The target is dihydrofolate reductase from Pseudomonadota.

Target sequence: MSFKRPKLMMIVAMAKNRMIGKDNQMPWHLPDDLKYFKAQTLNKPVIMGRKTFESIGARPLPNRPNLVISRNPDFQAEGIQVFDSVELAIESVAEADEVVIMGGAQLYAQWLDKVDRLLITEVDAAPEGDAFFPVIDRQAWREVSRQHHPADARHPFAFDFVEYHKRT

Starting nanobody, numbered sequentially along the chain: QVQLVESGGGLVQPGGSLRLSCAASGFTISKYLMSWVRQAPGEGFEWVSSIRGNVVFPDGDSAKGRFTTSRDDAKNTLYLQMSNLQPEDTGVYYCATIRLISPEEAEVSWGQGTQVTVSS

Predicted complex (target, then binder):
Amino acid sequence: MSFKRPKLMMIVAMAKNRMIGKDNQMPWHLPDDLKYFKAQTLNKPVIMGRKTFESIGARPLPNRPNLVISRNPDFQAEGIQVFDSVELAIESVAEADEVVIMGGAQLYAQWLDKVDRLLITEVDAAPEGDAFFPVIDRQAWREVSRQHHPADARHPFAFDFVEYHKRT
Amino acid sequence: QVQLVESGGGLVQPGGSLRLSCAASGFTISKYLMSWVRQAPGEGFEWVSSIRGNVVFPDGDSAKGRFTTSRDDAKNTLYLQMSNLQPEDTGVYYCATIRLISPEEAEVSWGQGTQVTVSS
């Protein structure tokens, strides 16, 4: 009997030009986007590249299995599991209902066409950067919801929480 | 206590220049993301620029290259050098810091803003 395969999703905040970073840094931290990220990923396994893990302070996200992709056999950190491929990470959590891919750019590019849904925070800015989310083909992806968040006393940028589902 | 105080705003003719300052206390600005944000009359907030470490966003194209963001770490002060100002640059300019206190929590502090008015 084969194991059930989890559904796969991606979560990302990106600028209008699809920029997701420059020199492993962002021009924003958006408190309500961080709350959204926590709410959407809590109790789900999260898969990330080693650079992404380091960018969040090399500390595991609480209350979620943290699955970090690295081909360096010596890479280790407390509170995470390390795999040399996304496929092995997914196999390790085959009982999960859904698994989240949270970056970076290489994982997004490699896995975009293999995931079932996208949670995209579209930030109303277009800064130059060196890391980008791949182009979202609107023939392959359907927007199913969009919720606007204005700039305010805690948010220097407006943004939309957007959900896309893969077209069948 | 975190405090941000903007200064350097005022009335200027089109084509003029202003240098905005944001004096920070209660934290070391070189360790955190610092931003300039503006709000034109009757409009929402518009991000102008950010600086974090040695990286400035956007690279040299804030307000079509007319604005330059910099930081003086010895004075714990953020600057916005504005040149060739136009009437559409009129608004309240805010300095903000965004401090990530955990991977999932950020704390944001704003100054009270400084008014910039570009009018003949």

All structures and binding outcomes described here are computed rather than measured.

## Variant 1: positions 35 and 108

The edits p.Ser35Tyr/p.Val108Ser replace the binder's CDR1 serine, which only grazes target Pro27, and a CDR3 valine resting on target Pro31 and Arg154. Relative to the starting design, the pair is predicted to be strongly advantageous, and the variant becomes the current lead.

The tyrosine lies against target Trp28, Pro156 and Phe157 and hydrogen-bonds to the His29 backbone, while the new serine only brushes target Ala153 and Arg154. A ring tipped with a hydroxyl plausibly suits this site, filling a largely nonpolar space while pairing with exposed backbone. The two edits cannot be credited separately, however.

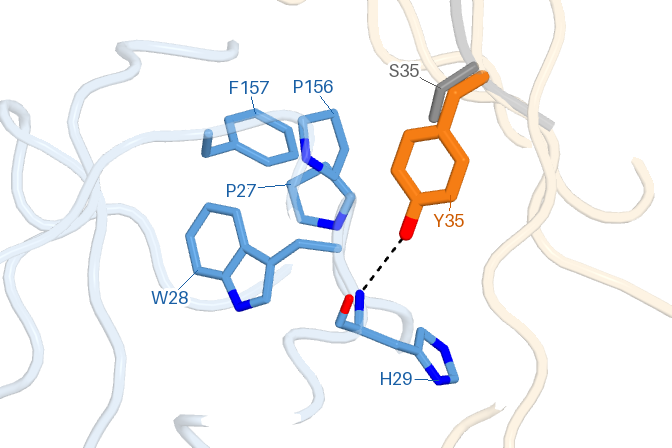
The p.Ser35Tyr edit with target Pro27, Trp28, His29, Pro156 and Phe157, showing the old side chain in gray, the new in orange and the target in blue. Dashes in these pictures mark polar contacts in a single prediction; the discussion ignores those that don't recur across predictions.

## Variant 2: position 58

In CDR2, p.Pro58Ser removes a proline that scarcely reaches target Pro127. The edit is predicted to be advantageous and is carried forward. Serine makes only glancing contact with target Pro127 and Glu128, so contacts do not explain the gain. Release from the proline ring may let the backbone settle more comfortably.

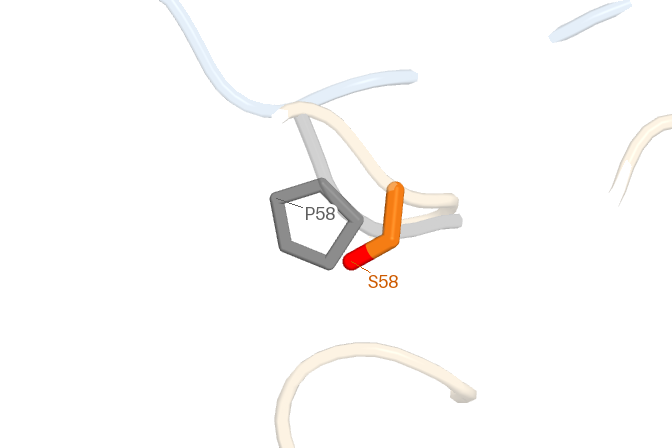
The p.Pro58Ser edit, with no target residue near enough to be drawn.

## Variant 3: positions 100 and 103

The CDR3 edits p.Leu100Phe/p.Pro103Ile alter a leucine touching target His29 and a proline touching target Arg59 and Leu61. They are predicted to be severely damaging and are dropped.

Phenylalanine adds contacts with target Pro31 and Leu34, but isoleucine meets target Lys38 instead of the proline's partners, and binder Glu104 leaves target Leu61. Added bulk or the loss of proline's rigidity may displace the loop.

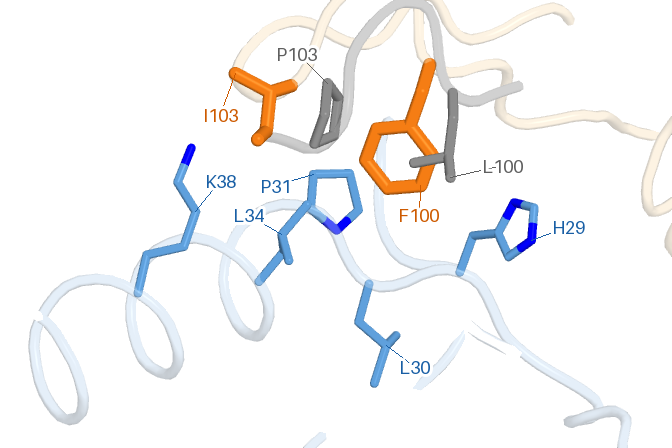
The p.Leu100Phe/p.Pro103Ile edits near target His29, Pro31, Leu34 and Lys38, with the old binder overlaid on the new pose.

## Variant 4: positions 57 and 105

With p.Phe57Thr/p.Glu105Phe, the binder exchanges a CDR2 ring spanning target Met19, Lys22, Gln25, Met26 and Pro27, and a CDR3 glutamate that skims target Leu34. The combination is predicted to be highly damaging, so the current lead stands.

Threonine touches only target Pro127, and the new phenylalanine remains peripheral. Loss of the broad aromatic contact is the likelier cause, and new hydrogen bonds from binder Arg52 apparently do not compensate.

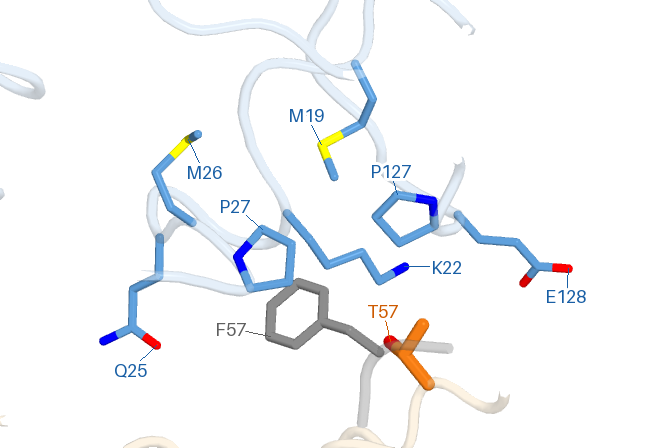
The p.Phe57Thr edit among target Met19, Lys22, Gln25, Met26, Pro27 and Pro127.

## Variant 5: positions 98 and 100

In CDR3, p.Ile98Val/p.Leu100Ile shortens an isoleucine contacting target His29, Pro31 and Pro156 and reshapes the leucine beside that histidine. This variant is predicted to be damaging and is set aside.

Both new residues touch target His29, to which the valine's backbone also hydrogen-bonds, but the contacts with the two prolines disappear. Either reduced packing or altered branching at binder position 100 could be responsible.

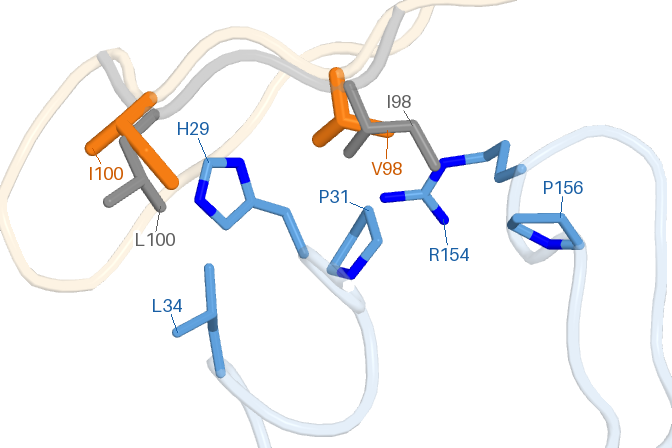
The p.Ile98Val/p.Leu100Ile edits with target His29, Pro31 and Pro156.

## Variant 6: positions 55 and 106

The edits p.Val55Arg/p.Ala106Val enlarge a CDR2 valine lying against target Lys22, Asp23 and Gln25, and a CDR3 alanine on target Pro31. Predicted to be severely damaging, they are not retained.

The new valine keeps the alanine's contact. Arginine forms a salt bridge with target Asp23 but approaches the positive Lys22, which loses its hydrogen bond to the backbone of binder Val56. Binder Phe57 also loses some packing. On this patch of mixed charge, repulsion and loop disturbance may outweigh an ion pair.

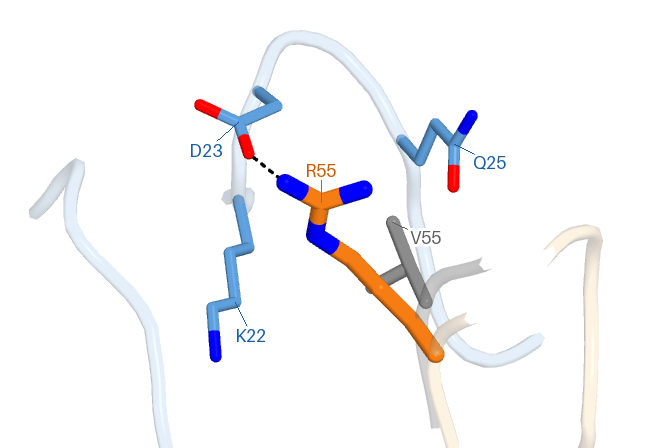
The p.Val55Arg edit beside target Lys22, Asp23 and Gln25.

## Variant 7: positions 34 and 98

Here p.Met34Thr/p.Ile98Thr replaces a CDR1 methionine lacking any persistent target contact and the isoleucine on target His29, Pro31 and Pro156. The result is predicted to be advantageous, and both edits join the current lead.

Binder Thr98 gives up the prolines but stays against target His29 and hydrogen-bonds to its backbone. Elsewhere, the backbones of binder Ser58 and target Glu128 become hydrogen-bonded. Threonine resembles the earlier valine in size, suggesting that its hydroxyl helps, although binder Thr34, still without a steady contact, may contribute indirectly.

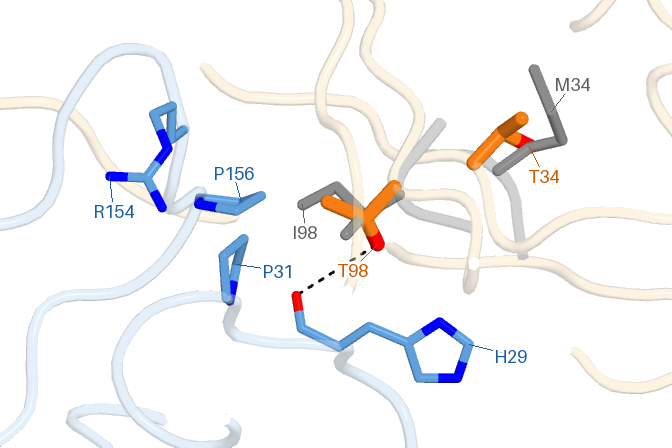
The p.Met34Thr/p.Ile98Thr edits with target His29, Pro31, Arg154 and Pro156.

## Variant 8: position 100

The single edit p.Leu100Asn puts an amide in place of the leucine on target His29. It is predicted to be highly damaging, and leucine stays.

Asparagine hydrogen-bonds to that histidine, but binder Thr98 loses its own bond there, and binder Glu104 parts from target Leu61. Since phenylalanine and isoleucine also appear in disfavored variants, leucine's shape may matter alongside its nonpolar character.

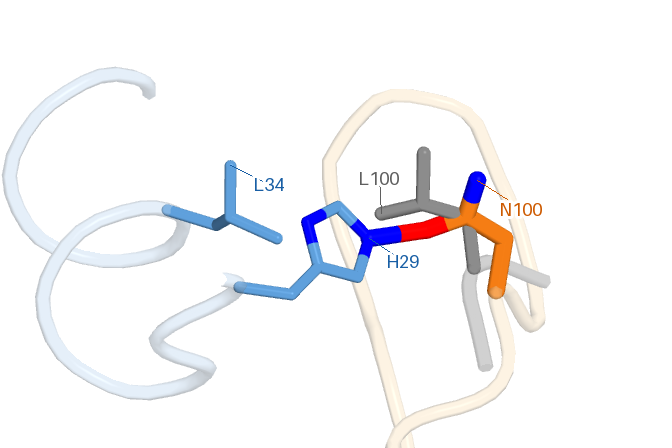
The p.Leu100Asn edit near target His29 and Leu34.

## Variant 9: position 33

In CDR1, p.Leu33Ser trims a leucine that covers target Pro27, Trp28 and His29. The change is predicted to be severely damaging and is discarded. Serine hardly reaches the histidine, and binder Ser58 loses its bond to target Glu128. A small polar group probably cannot replace leucine's hydrophobic packing over this stretch.

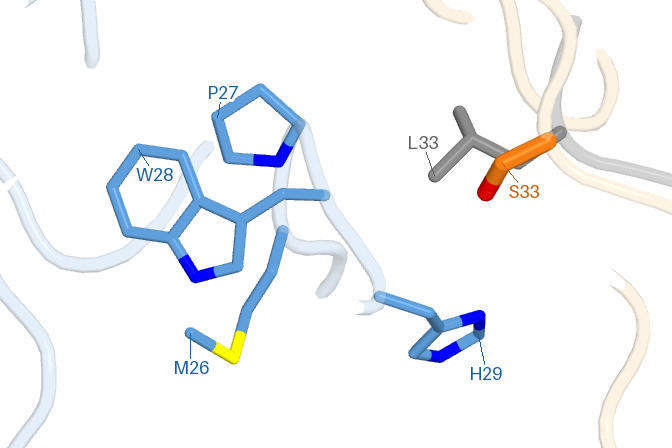
The p.Leu33Ser edit with target Met26, Pro27, Trp28 and His29.

## Variant 10: position 108

The edit p.Ser108Arg replaces a serine that, in the current lead, touches target Arg154 and hydrogen-bonds to its backbone. Arginine is predicted to be strongly damaging and is not adopted.

It bonds to the backbones of both target Arg154 and His29, while binder Thr98 and Ser58 lose their hydrogen bonds. The long side chain may crowd the site and compete with the threonine.

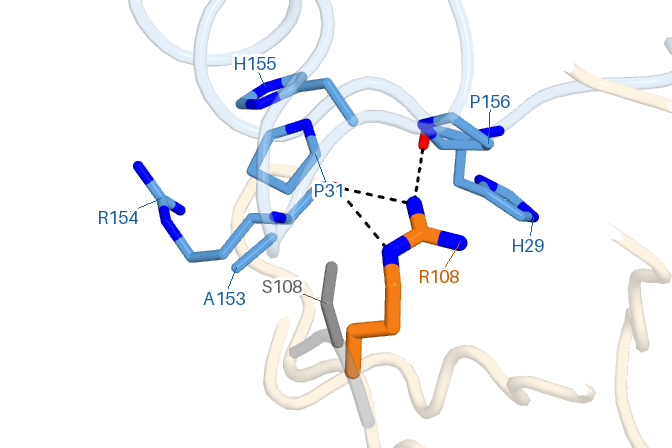
The p.Ser108Arg edit among target His29, Pro31, Ala153 and Arg154.

## Variant 11: positions 35 and 58

The edits p.Tyr35Ser/p.Ser58Pro restore two starting residues, removing the tyrosine that engages target Trp28, His29, Pro156 and Phe157 and the serine bonded to target Glu128. Together they are predicted to be highly damaging, leaving the current lead unchanged.

The restored residues merely graze target Pro27 and Glu128, respectively, and binder Thr98 loses its hydrogen bond. Both an emptied tyrosine site and proline's lack of a backbone NH could contribute.

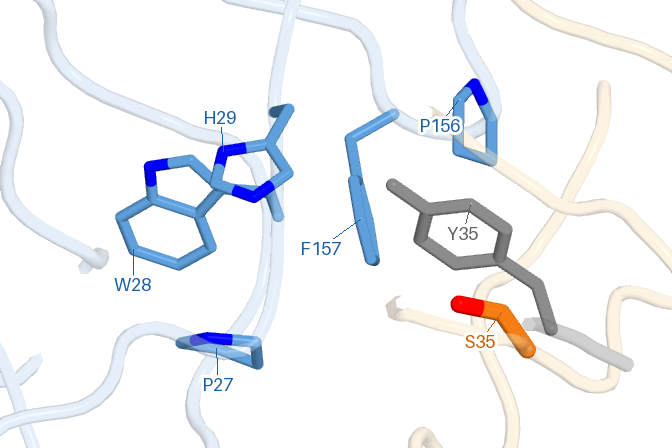
The p.Tyr35Ser edit with target Pro27, Trp28, His29, Pro156 and Phe157.

## Variant 12: positions 35 and 52

In p.Tyr35Asn/p.Arg52Lys, the same tyrosine changes along with a CDR2 arginine that lightly touches target Gln25 and His29. This pair is predicted to be damaging and is not kept.

Asparagine retains only target Pro156, lysine settles against target Gln25, and binder Ser58 and Thr98 lose their hydrogen bonds. The amide is probably too short to bridge the surfaces that tyrosine joins, though its effect is not isolated.

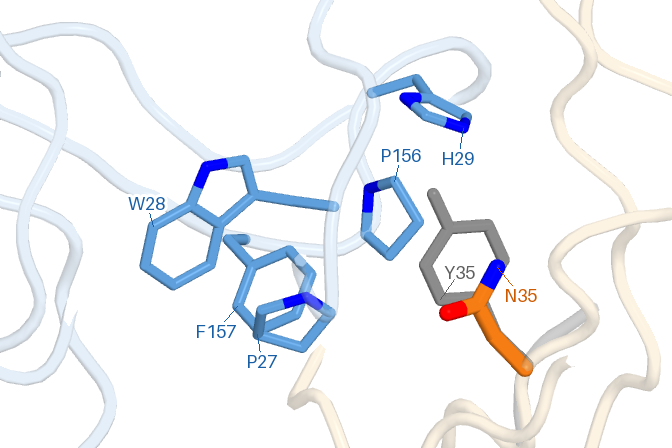
The p.Tyr35Asn edit beside target Trp28, His29, Pro156 and Phe157.

## Variant 13: positions 58 and 108

The edits p.Ser58Pro/p.Ser108Val revert the serines bonded to the backbones of target Glu128 and Arg154. The reversion is predicted to be severely damaging, so both serines remain.

Proline rests on target Glu128 and valine on target Pro31 and Arg154, but both hydrogen bonds vanish, as does that of binder Thr98. Nonpolar contact seems a poor substitute for these bonds.

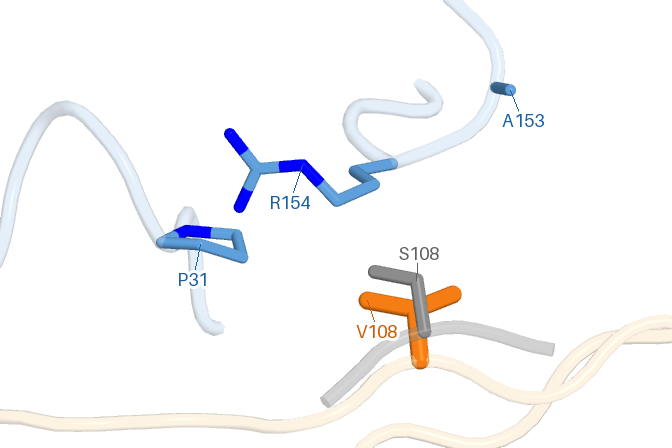
The p.Ser108Val edit with target Pro31, Ala153 and Arg154.

## Variant 14: positions 50 and 59

Within CDR2, p.Ser50His/p.Asp59Glu enlarges a serine that touches target Pro27 and bonds to its backbone, and an aspartate against target Ala126. The variant is predicted to be strongly damaging and goes no further.

Histidine preserves the bond but leans on target Pro127, while glutamate finds no lasting partner. Binder Tyr35 loses target Trp28 and binder Phe57 loses target Met26, suggesting that bulk at position 50 may disturb these aromatic residues.

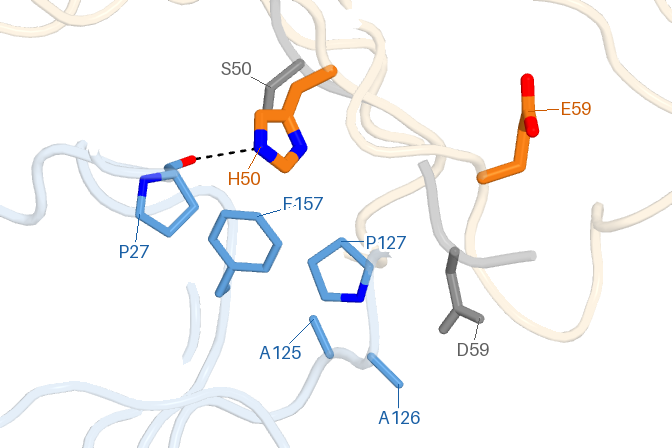
The p.Ser50His/p.Asp59Glu edits near target Pro27, Ala126, Pro127 and Phe157.

## Variant 15: positions 50 and 57

The edits p.Ser50Leu/p.Phe57Met replace the serine on target Pro27 and the ring covering target Met19, Lys22 and Gln25 through Pro27. They are predicted to be highly damaging, and the current lead is retained.

Leucine meets target Phe157 but lacks the serine's hydrogen bond, and methionine reaches only target Lys22, Pro27 and Pro127. Binder Tyr35 loses its hold on target Trp28 and His29. Crowding and reduced aromatic coverage are both plausible causes.

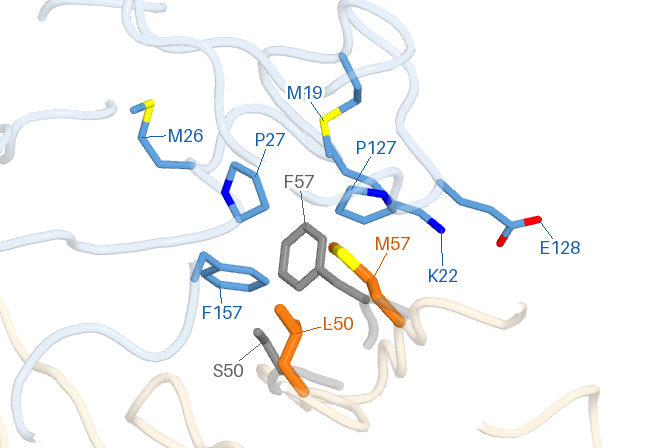
The p.Ser50Leu/p.Phe57Met edits with target Met19, Lys22, Pro27, Pro127 and Phe157.

## Variant 16: positions 104 and 108

In CDR3, p.Glu104Asp/p.Ser108Val shortens a glutamate that touches target Lys38 and Leu61 and forms a salt bridge with Arg64, and replaces the serine bonded to target Arg154. This combination is predicted to be severely damaging and is rejected.

Aspartate keeps the glutamate's contacts. Valine again touches target Pro31 and Arg154, with hydrogen bonds lost at binder positions 98 and 108, making it the more probable cause.

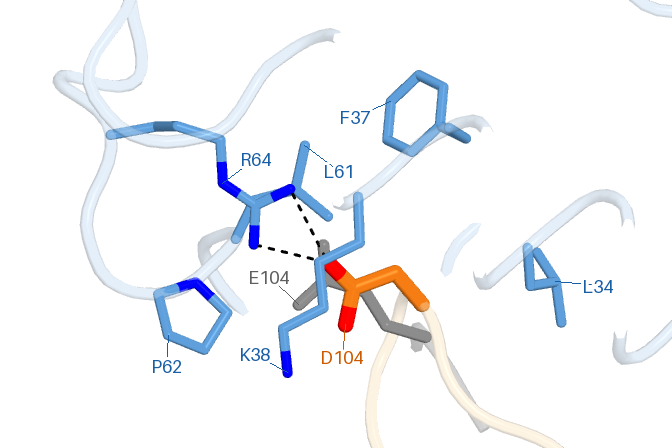
The p.Glu104Asp edit among target Lys38, Leu61 and Arg64.

## What the predictions favor

The best design is variant 7, which carries p.Met34Thr/p.Ser35Tyr/p.Pro58Ser/p.Ile98Thr/p.Val108Ser. This set is predicted to be strongly advantageous over the start, with a confidently modelled interface.

Final sequence: QVQLVESGGGLVQPGGSLRLSCAASGFTISKYLTYWVRQAPGEGFEWVSSIRGNVVFSDGDSAKGRFTTSRDDAKNTLYLQMSNLQPEDTGVYYCATTRLISPEEAESSWGQGTQVTVSS

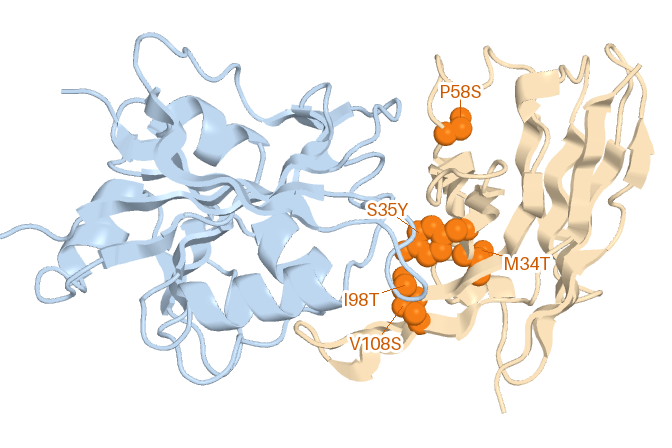
The final complex, with the target in pale blue, the binder in pale orange and side chains that differ from the start as orange spheres.

The predictions favor a binder that covers the target's loops around Pro27 to His29 and Pro156 to Phe157 with well-fitted hydrophobic and aromatic side chains: leucine at binder positions 33 and 100, tyrosine at 35 and phenylalanine at 57. Around these, they favor small residues that hydrogen-bond to the target backbone, with binder Ser50, Ser58, Thr98 and Ser108 meeting target Pro27, Glu128, His29 and Arg154, respectively. Single edits support the choices at 33, 58, 100 and 108, whereas the others are inferred from pairs.

The modelled interface also includes an acidic binder residue at 104 facing target Arg64, and nonpolar contacts from the unedited framework residues Val37, Phe45, Trp47 and Trp110. The predictions argue against shrinking binder residues 33, 35 or 57, enlarging 50 or 108, replacing leucine at 100, restoring proline at 58 and, less certainly, placing a positive charge at 55. A new hydrogen bond or salt bridge is not expected to help when it displaces those already in place.